The binder studied here covers a surface of the bacterial ribosomal silencing factor RsfS that spans exposed loops, a face of beta strands and a helical stretch near the C-terminus. The binder is an antibody Fv, numbered sequentially along each chain.

Target sequence: MKGNHILTDPAHDPVHDSEPDPERVEIPADATELAHRIVEIAADKKGNDILLLRTAELTSMADFFVICSGRSDRQVQALAGAIVDELRDDGIRPLGIEGRQSARWILLDFGSVIVHVFAPDEREFYGLERLWGKAAQVVRVV

Starting design: VH: QVQLVQSGAEVKKPGASVKVSCKASGYGSTLVSINWVRQAPGQGLEWMGEINPSRGKAYYDEKFQGRVTMTRDTSISTAYMELSRLRSDDTAVYYCARSPYFPPLGFPYWGQGTTVTVSS VL: DIQMTQSPSFLSASVGDRVTITCRASQSENFFMAWYQQKPEKAPKRLIYKDTVLESGVPSRFSGSGSGTEFTLTISSLQPEDFATYYCQQFDPNLTTFGQGTKLEIK

Here is the predicted structure of the unmutated complex.
Amino acid sequence: MKGNHILTDPAHDPVHDSEPDPERVEIPADATELAHRIVEIAADKKGNDILLLRTAELTSMADFFVICSGRSDRQVQALAGAIVDELRDDGIRPLGIEGRQSARWILLDFGSVIVHVFAPDEREFYGLERLWGKAAQVVRVV
Amino acid sequence: QVQLVQSGAEVKKPGASVKVSCKASGYGSTLVSINWVRQAPGQGLEWMGEINPSRGKAYYDEKFQGRVTMTRDTSISTAYMELSRLRSDDTAVYYCARSPYFPPLGFPYWGQGTTVTVSS
Amino acid sequence: DIQMTQSPSFLSASVGDRVTITCRASQSENFFMAWYQQKPEKAPKRLIYKDTVLESGVPSRFSGSGSGTEFTLTISSLQPEDFATYYCQQFDPNLTTFGQGTKLEIK
Repeated sequence: MKGNHILTDPAHDPVHDSEPDPERVEIPADATELAHRIVEIAADKKGNDILLLRTAELTSMADFFVICSGRSDRQVQALAGAIVDELRDDGIRPLGIEGRQSARWILLDFGSVIVHVFAPDEREFYGLERLWGKAAQVVRVV
Repeated sequence: QVQLVQSGAEVKKPGASVKVSCKASGYGSTLVSINWVRQAPGQGLEWMGEINPSRGKAYYDEKFQGRVTMTRDTSISTAYMELSRLRSDDTAVYYCARSPYFPPLGFPYWGQGTTVTVSS
Repeated sequence: DIQMTQSPSFLSASVGDRVTITCRASQSENFFMAWYQQKPEKAPKRLIYKDTVLESGVPSRFSGSGSGTEFTLTISSLQPEDFATYYCQQFDPNLTTFGQGTKLEIK
């Protein structure tokens, strides 16, 4: 248990060779493909500061978080909607959606990937990037 | 308002196991965790672990690893904590607490507590 | 391991006093602090989360402050219903720790 779920061995990578860290969780290829697809959609729809975090070793919630912002409530809604709609065309549906009505923080639960679409003030306030600061930043699109 | 109802008090002998339940009325979101916290008489609060009810995955504090099992039954919105190989110093009130994963800001909702007494 | 050192363990005060309770974390800013009030034979009640944000329905005489490794709960004018035990809690993914508690007693 110690070192597998507890952050006694921080997320920084002092790995000396290419062999897998035994504490590193194996992530299915389709989860990785989904995460990168979502980043792509968010970027195409002009999402601000798109961040892909590898969270598999830090939480049981998901293998990845995608965090991005819209400039306004309308853009937050449009961004979340585009992600849902384009993935539906790919045959992928969310398990749950939270926060859609207020559009200050919309959460899309795709199981292996959780997407957070924020208004800028909410992103700053909740600071999820700081909270999961030990997660590897796989992609950042500013 | 309390939406977490726990099972009743238990008296156990050393070496036995106890299984405490926590039923969550109004429990619909897959984005919450159920946390277990215990409190020995006259002592402070001690976090034991959490379970994601949606995925069934649990994380345990190191000092309980190997003795605690957290499970759930989604059909009745109930989480369980089982502690095995009980010792007299496991005598405590055991709480369940609900936390949204987002935002992860501590525990706004608590069960009423379940007293477990371990005595020979 | 993250340790929470809460002080004082006991505090004796009178109605109307200003009281301050401190928690020090052994590690830095990757976590949030919450504060709880617990009355005898009751579950804890969250008072403050995200270091400084007051829970809905909690009187404004309660406030939280601090950053980094040191955090403070303040009650600006103590009331009779405030005599209780207070706990801080840090929350960091996969790790949550409570302070030892501060029992606040009437003088």

Every structure and verdict below reflects a computational model's picture of the interface, and none comes from an experiment. Each candidate is compared with the parent, the best design so far. Binder residues are marked heavy-chain or light-chain, and all others belong to the target.

Problem: Heavy-chain S29, in CDR-H1, hydrogen-bonds to target E98. Does S29K improve predicted binding?

Solution: No, it's roughly neutral, and the parent stays. The lysine finds no steady partner, so the opposite charges yield no lasting salt bridge.

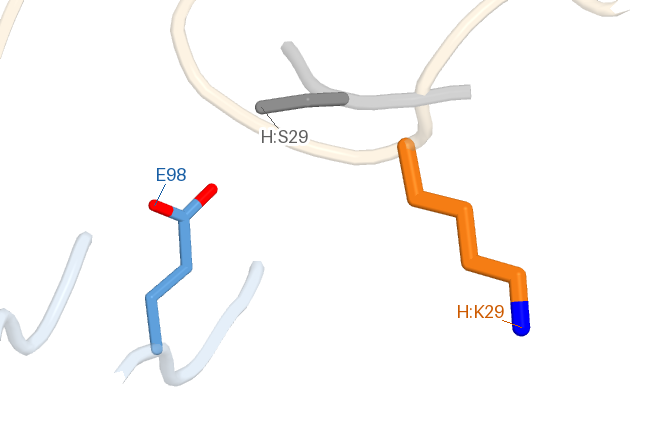
Heavy-chain S29K near target E98, with the old side chain gray, the new one orange and the target blue. In every panel, a dashed line is a polar contact in that particular model; a bond that most other predictions lack is treated as absent in the text.

Problem: Heavy-chain P104, in CDR-H3, rests against target L131 and W132. You are deciding whether to order P104M. Is it predicted to bind better or worse than the parent?

Solution: Worse; predicted binding drops. Methionine keeps only L131, and the binder shifts. Proline's rigidity may help shape this loop.

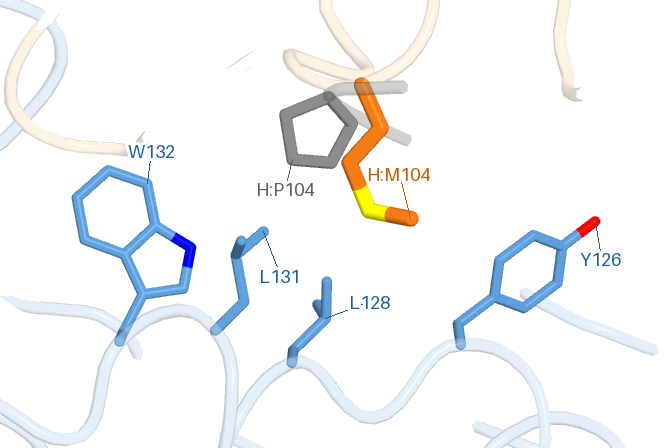
Heavy-chain P104M with target Y126, L128, L131 and W132.

Problem: Heavy-chain Y101 touches target M61, while heavy-chain F102 nestles among F65, W105, L107, I114, H116 and W132. Is Y101F with F102G positive, negative or null for predicted affinity?

Solution: Negative, most likely. The model can no longer place the binder with confidence. Losing the ring from that hydrophobic patch is the probable cause, though this candidate cannot separate the changes.

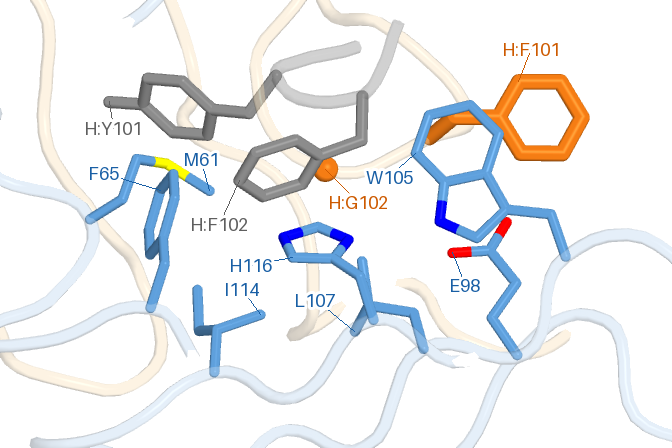
Heavy-chain Y101F and F102G with target M61, F65, W105, L107 and I114.

Problem: Heavy-chain L31, in CDR-H1, lies against target M61, E98, L107 and D109. Does L31R improve predicted binding?

Solution: Yes, and this candidate becomes the parent. In a shifted pose, arginine forms a salt bridge with D109, hydrogen-bonds to the backbone of M61 and G111, and touches L95. A long, positive side chain plausibly suits this acidic neighborhood better than leucine.

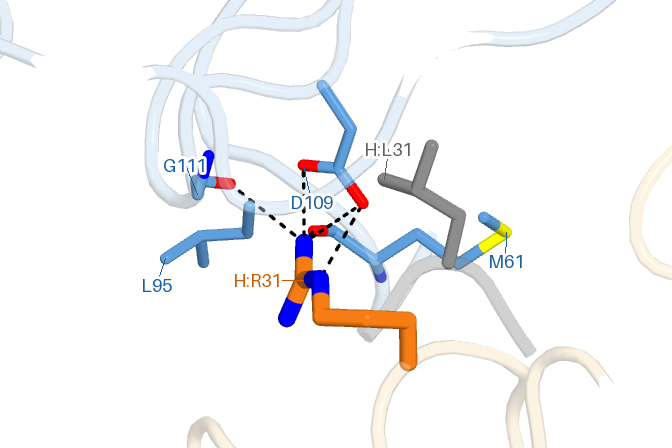
Heavy-chain L31R with target M61, L95, D109 and G111, the old binder overlaid on the new pose.

Problem: Heavy-chain K57, in CDR-H2, pairs with target D63, touches S60 and hydrogen-bonds to the A56 backbone. Would you expect K57R to bind better or worse?

Solution: Neither; the prediction is about the same, so lysine stays. Arginine keeps D63 and S60 and adds a salt bridge to D9, with no evident benefit. Either positive residue seems to serve.

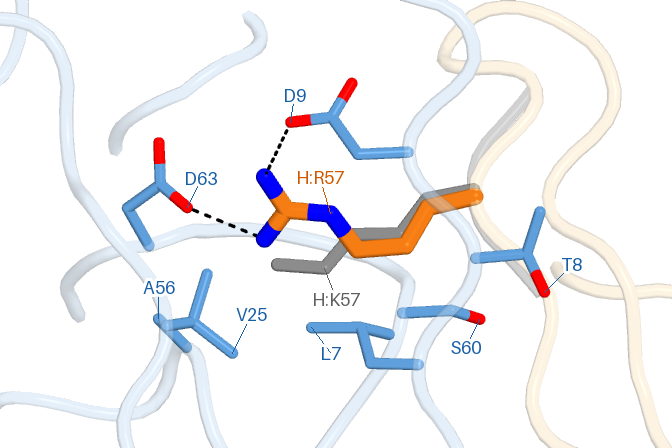
Heavy-chain K57R with target D9, A56, S60 and D63.

Problem: Heavy-chain Y59, in CDR-H2, lies along target E57, L58 and T59 and hydrogen-bonds to the backbone of A56 and T59. How would you rate Y59T for predicted affinity: positive, negative or null?

Solution: Negative, most likely. Threonine hydrogen-bonds to S60 as the binder moves, but is probably too short to cover the loop as tyrosine does.

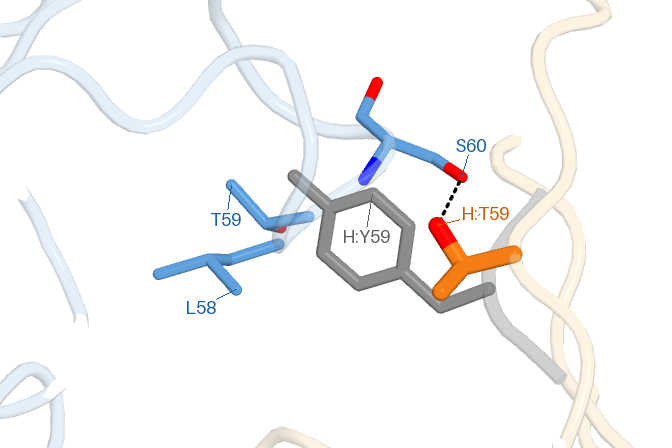
Heavy-chain Y59T with target L58, T59 and S60, the old binder overlaid on the new pose.

Problem: Heavy-chain R31 pairs with target D109, and light-chain N94, in CDR-L3, touches L58 and shares a backbone hydrogen bond with it. Does R31F with N94F improve predicted binding?

Solution: No, it makes modelled binding worse. Heavy-chain F31 meets E98, L107 and D109, and light-chain F94 meets L58 and K134. Both positions give up polar bonds, which the rings may not repay.

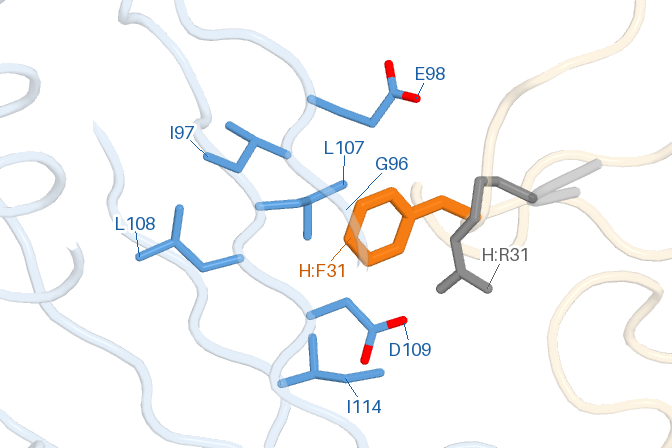
Heavy-chain R31F with target E98, L107 and D109, the old binder overlaid on the new pose.

Problem: In the current parent, heavy-chain F102 sits on target W105 and L107. If you ordered F102G alone, should you expect better or worse binding?

Solution: Worse; computed binding drops. Glycine only grazes those residues, and the pose changes. With the change now isolated, the phenylalanine appears to matter, probably for its hydrophobic bulk, although glycine may also loosen the loop.

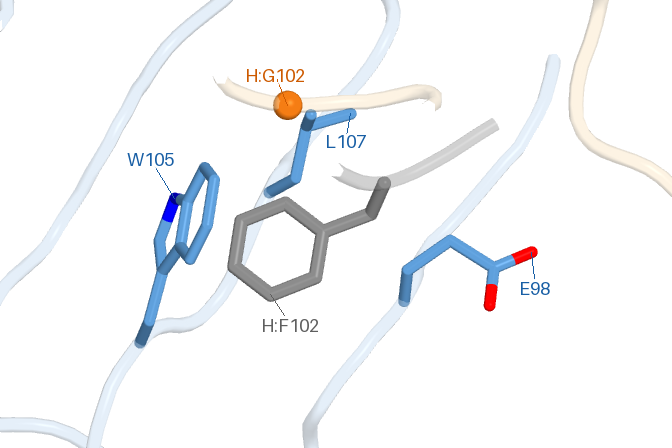
Heavy-chain F102G with target E98, W105 and L107.

Problem: Light-chain P93, in CDR-L3, touches target L131 and W132. Is P93W positive, negative or null for predicted affinity?

Solution: Negative, most likely, and by a wide margin. Tryptophan keeps only W132, and heavy-chain Y27, R31 and Y59 lose contacts too. The site may have little room for so large a ring.

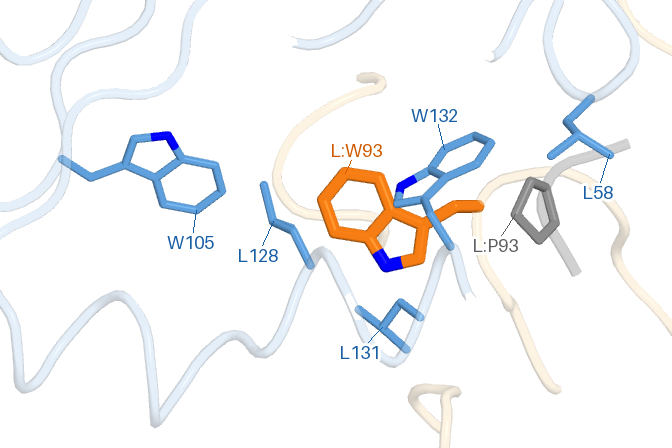
Light-chain P93W with target L58, L128, L131 and W132.

Problem: Heavy-chain R31 bonds to target D109 and nearby backbone, while heavy-chain N52, in CDR-H2, touches S60. Does R31M with N52Y improve predicted binding?

Solution: No, the prediction worsens. The binder shifts, with methionine against E98, L107 and D109 and tyrosine against M61. The lost salt bridge is a plausible cause, but the tyrosine may share the blame.

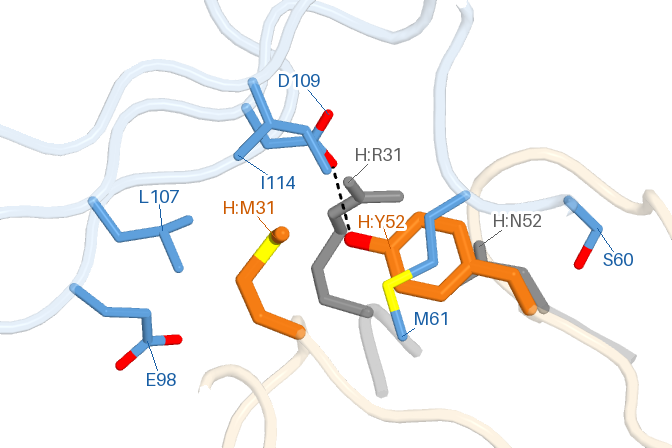
Heavy-chain R31M and N52Y with target S60, M61, E98 and D109, the old binder overlaid on the new pose.

Problem: Heavy-chain R55, in CDR-H2, pairs with target D63, hydrogen-bonds to the S60 backbone and touches M61 and A62. Light-chain P93 contacts L131 and W132. Is R55M with P93V predicted to bind better or worse?

Solution: Far worse; predicted binding drops sharply. In an altered pose, methionine touches S60 and M61 without either polar bond, while valine keeps proline's partners and adds L58. Losing the charge may be costly, though neither change is tested alone.

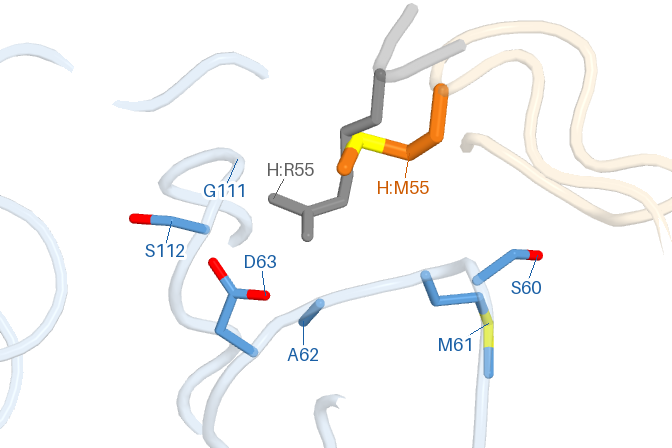
Heavy-chain R55M with target S60, M61, A62 and D63.

Problem: Heavy-chain Y59 follows the target from A56 to T59, and light-chain P93 rests on L131 and W132. How would you rate Y59H with P93F for predicted affinity?

Solution: Negative, most likely. The binder moves, histidine holds no lasting contact, and phenylalanine meets L58, W132 and K134. Both a shorter reach along the loop and extra bulk beside the helix could contribute.

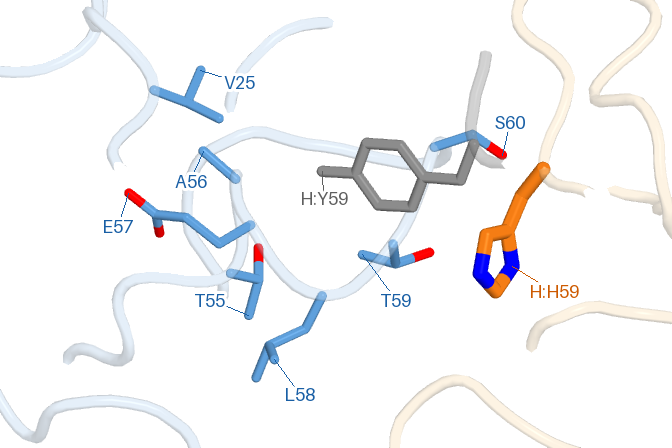
Heavy-chain Y59H with target A56, E57, L58 and T59.

Problem: Heavy-chain R31 has its salt bridge to target D109, and light-chain N30, in CDR-L1, touches G133. Does R31L with N30D improve predicted binding?

Solution: No, modelled binding is worse. Leucine returns to E98, L107 and D109 in a shifted pose, and aspartate merely brushes R130. This fits the earlier preference for arginine over leucine, leaving the aspartate's own effect unknown.

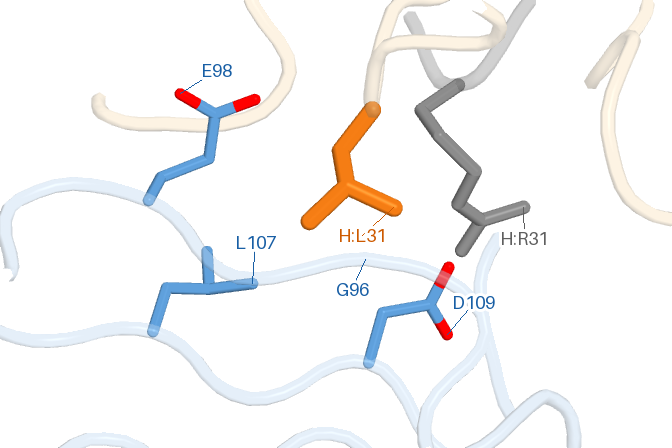
Heavy-chain R31L with target G96, E98, L107 and D109, the old binder overlaid on the new pose.

Problem: Heavy-chain N52 contacts target S60, and light-chain N30 contacts G133. You are weighing an order for N52Y with N30Q. Should you expect better or worse binding?

Solution: Worse; predicted binding falls. Tyrosine lies against S60 and M61, while glutamine leaves G133 and scarcely reaches R130. Both candidates carrying heavy-chain N52Y shift and lose ground, hinting that the ring fits poorly, but neither isolates it.

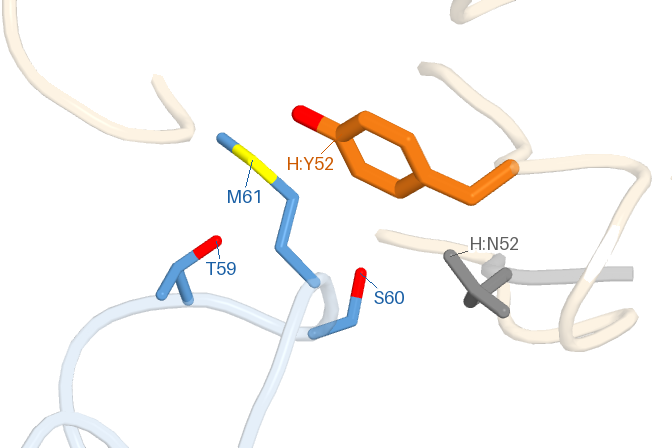
Heavy-chain N52Y with target T59, S60 and M61.

Problem: Heavy-chain I51, in CDR-H2, hardly contacts target S60, and heavy-chain F102 sits on W105 and L107. Is I51L with F102Y positive, negative or null for predicted affinity?

Solution: Strongly negative, most likely. Leucine stays marginal, and tyrosine keeps both partners and adds H116, so these contacts don't explain the loss. A hydroxyl may be costly to bury, or leucine may disturb the antibody's own packing.

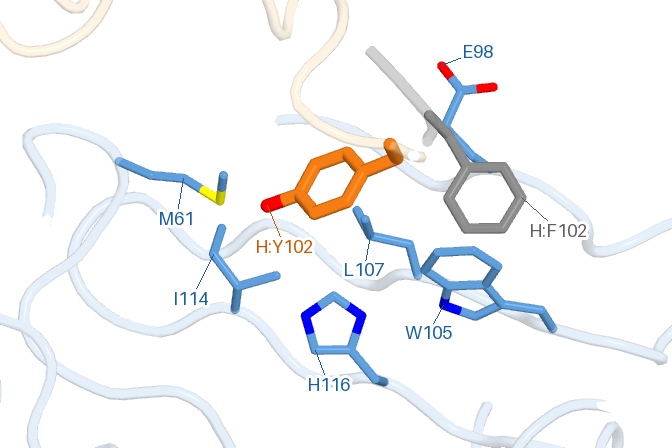
Heavy-chain F102Y with target W105, L107, I114 and H116.

Problem: Heavy-chain S33, in CDR-H1, hydrogen-bonds to target S60, and heavy-chain L105, in CDR-H3, just skims L131. Does S33L with L105Y improve predicted binding?

Solution: Yes, and both changes enter the parent. The binder resettles with leucine against M61, while tyrosine touches Y126 and hydrogen-bonds to its backbone. New hydrophobic contact may outweigh the lost hydrogen bonds, though the credit cannot be divided.

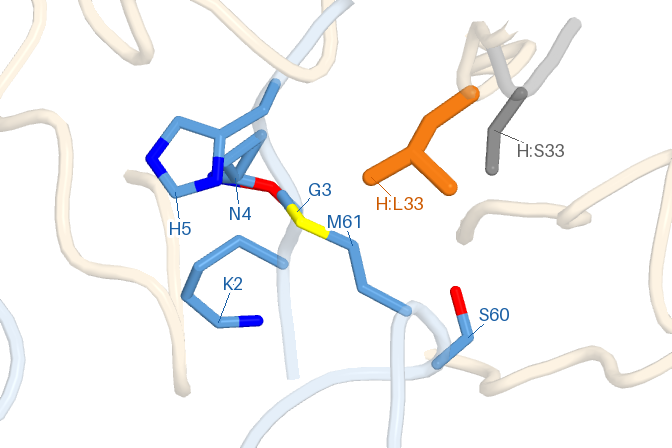
Heavy-chain S33L with target H5, S60 and M61.

Problem: Heavy-chain P100, in CDR-H3, has no consistent target partner, and light-chain P93 touches L131 and W132. Is P100R with P93A predicted to bind better or worse than the parent?

Solution: Better; predicted binding improves, and both changes are kept. Arginine also lacks a steady partner and alanine retains only W132, so their own contacts don't explain the gain. Replacing the prolines may let the loops settle differently: the pose shifts, heavy-chain F102 gains M61 and F65, and heavy-chain Y59 gains L58.

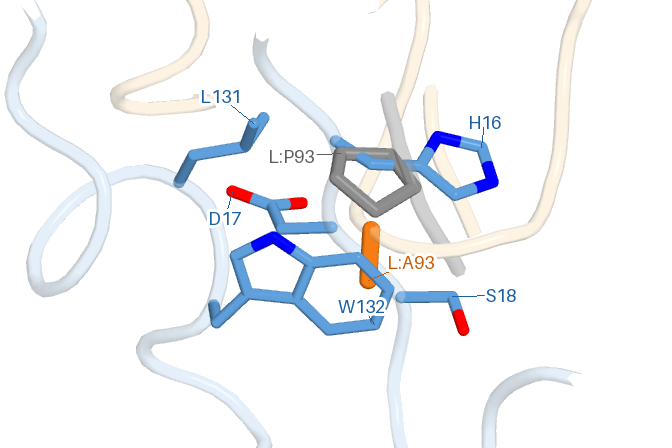
Light-chain P93A with target L131 and W132, the old binder overlaid on the new pose.

This candidate is the best overall, carrying heavy-chain L31R, S33L, P100R and L105Y with light-chain P93A. It is predicted to bind far better than the starting design, and its interface is modelled with confidence.

Final design: VH: QVQLVQSGAEVKKPGASVKVSCKASGYGSTRVLINWVRQAPGQGLEWMGEINPSRGKAYYDEKFQGRVTMTRDTSISTAYMELSRLRSDDTAVYYCARSRYFPPYGFPYWGQGTTVTVSS VL: DIQMTQSPSFLSASVGDRVTITCRASQSENFFMAWYQQKPEKAPKRLIYKDTVLESGVPSRFSGSGSGTEFTLTISSLQPEDFATYYCQQFDANLTTFGQGTKLEIK

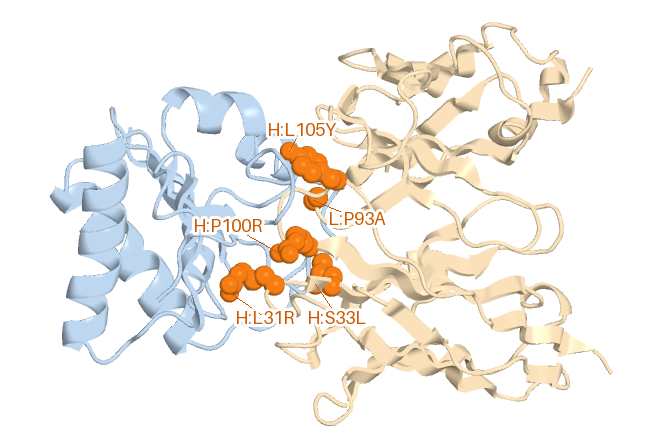
The final complex, with the target pale blue, the binder pale orange and side chains that differ from the start as orange spheres.

Against this target, the predictions favor a hydrophobic center flanked by positive charges. Heavy-chain F102 supplies the center, contacting target M61, F65, W105, L107, I114, H116 and L128, while heavy-chain L33 and Y101 help cover M61. Heavy-chain R31 forms salt bridges with E98 and D109, and heavy-chain R55 and K57 pair with D63, with arginine doing about as well as that lysine. Along the target loop, the favored design keeps polar heavy-chain E50 and N52 at S60, and heavy-chain Y59 and light-chain N94 at L58. Beside L131 and W132 it uses compact residues, heavy-chain P104 and light-chain A93.

The predictions disfavor leucine at heavy-chain 31, threonine at heavy-chain 59, glycine at heavy-chain 102, methionine at heavy-chain 104 and especially tryptophan at light-chain 93. On the weaker evidence of paired changes, they also discourage other hydrophobic replacements for heavy-chain R31 and R55, and tyrosine at heavy-chain 52 or 102. Extra contacts alone do not assure a better prediction, so judge each change by what happens across the whole interface.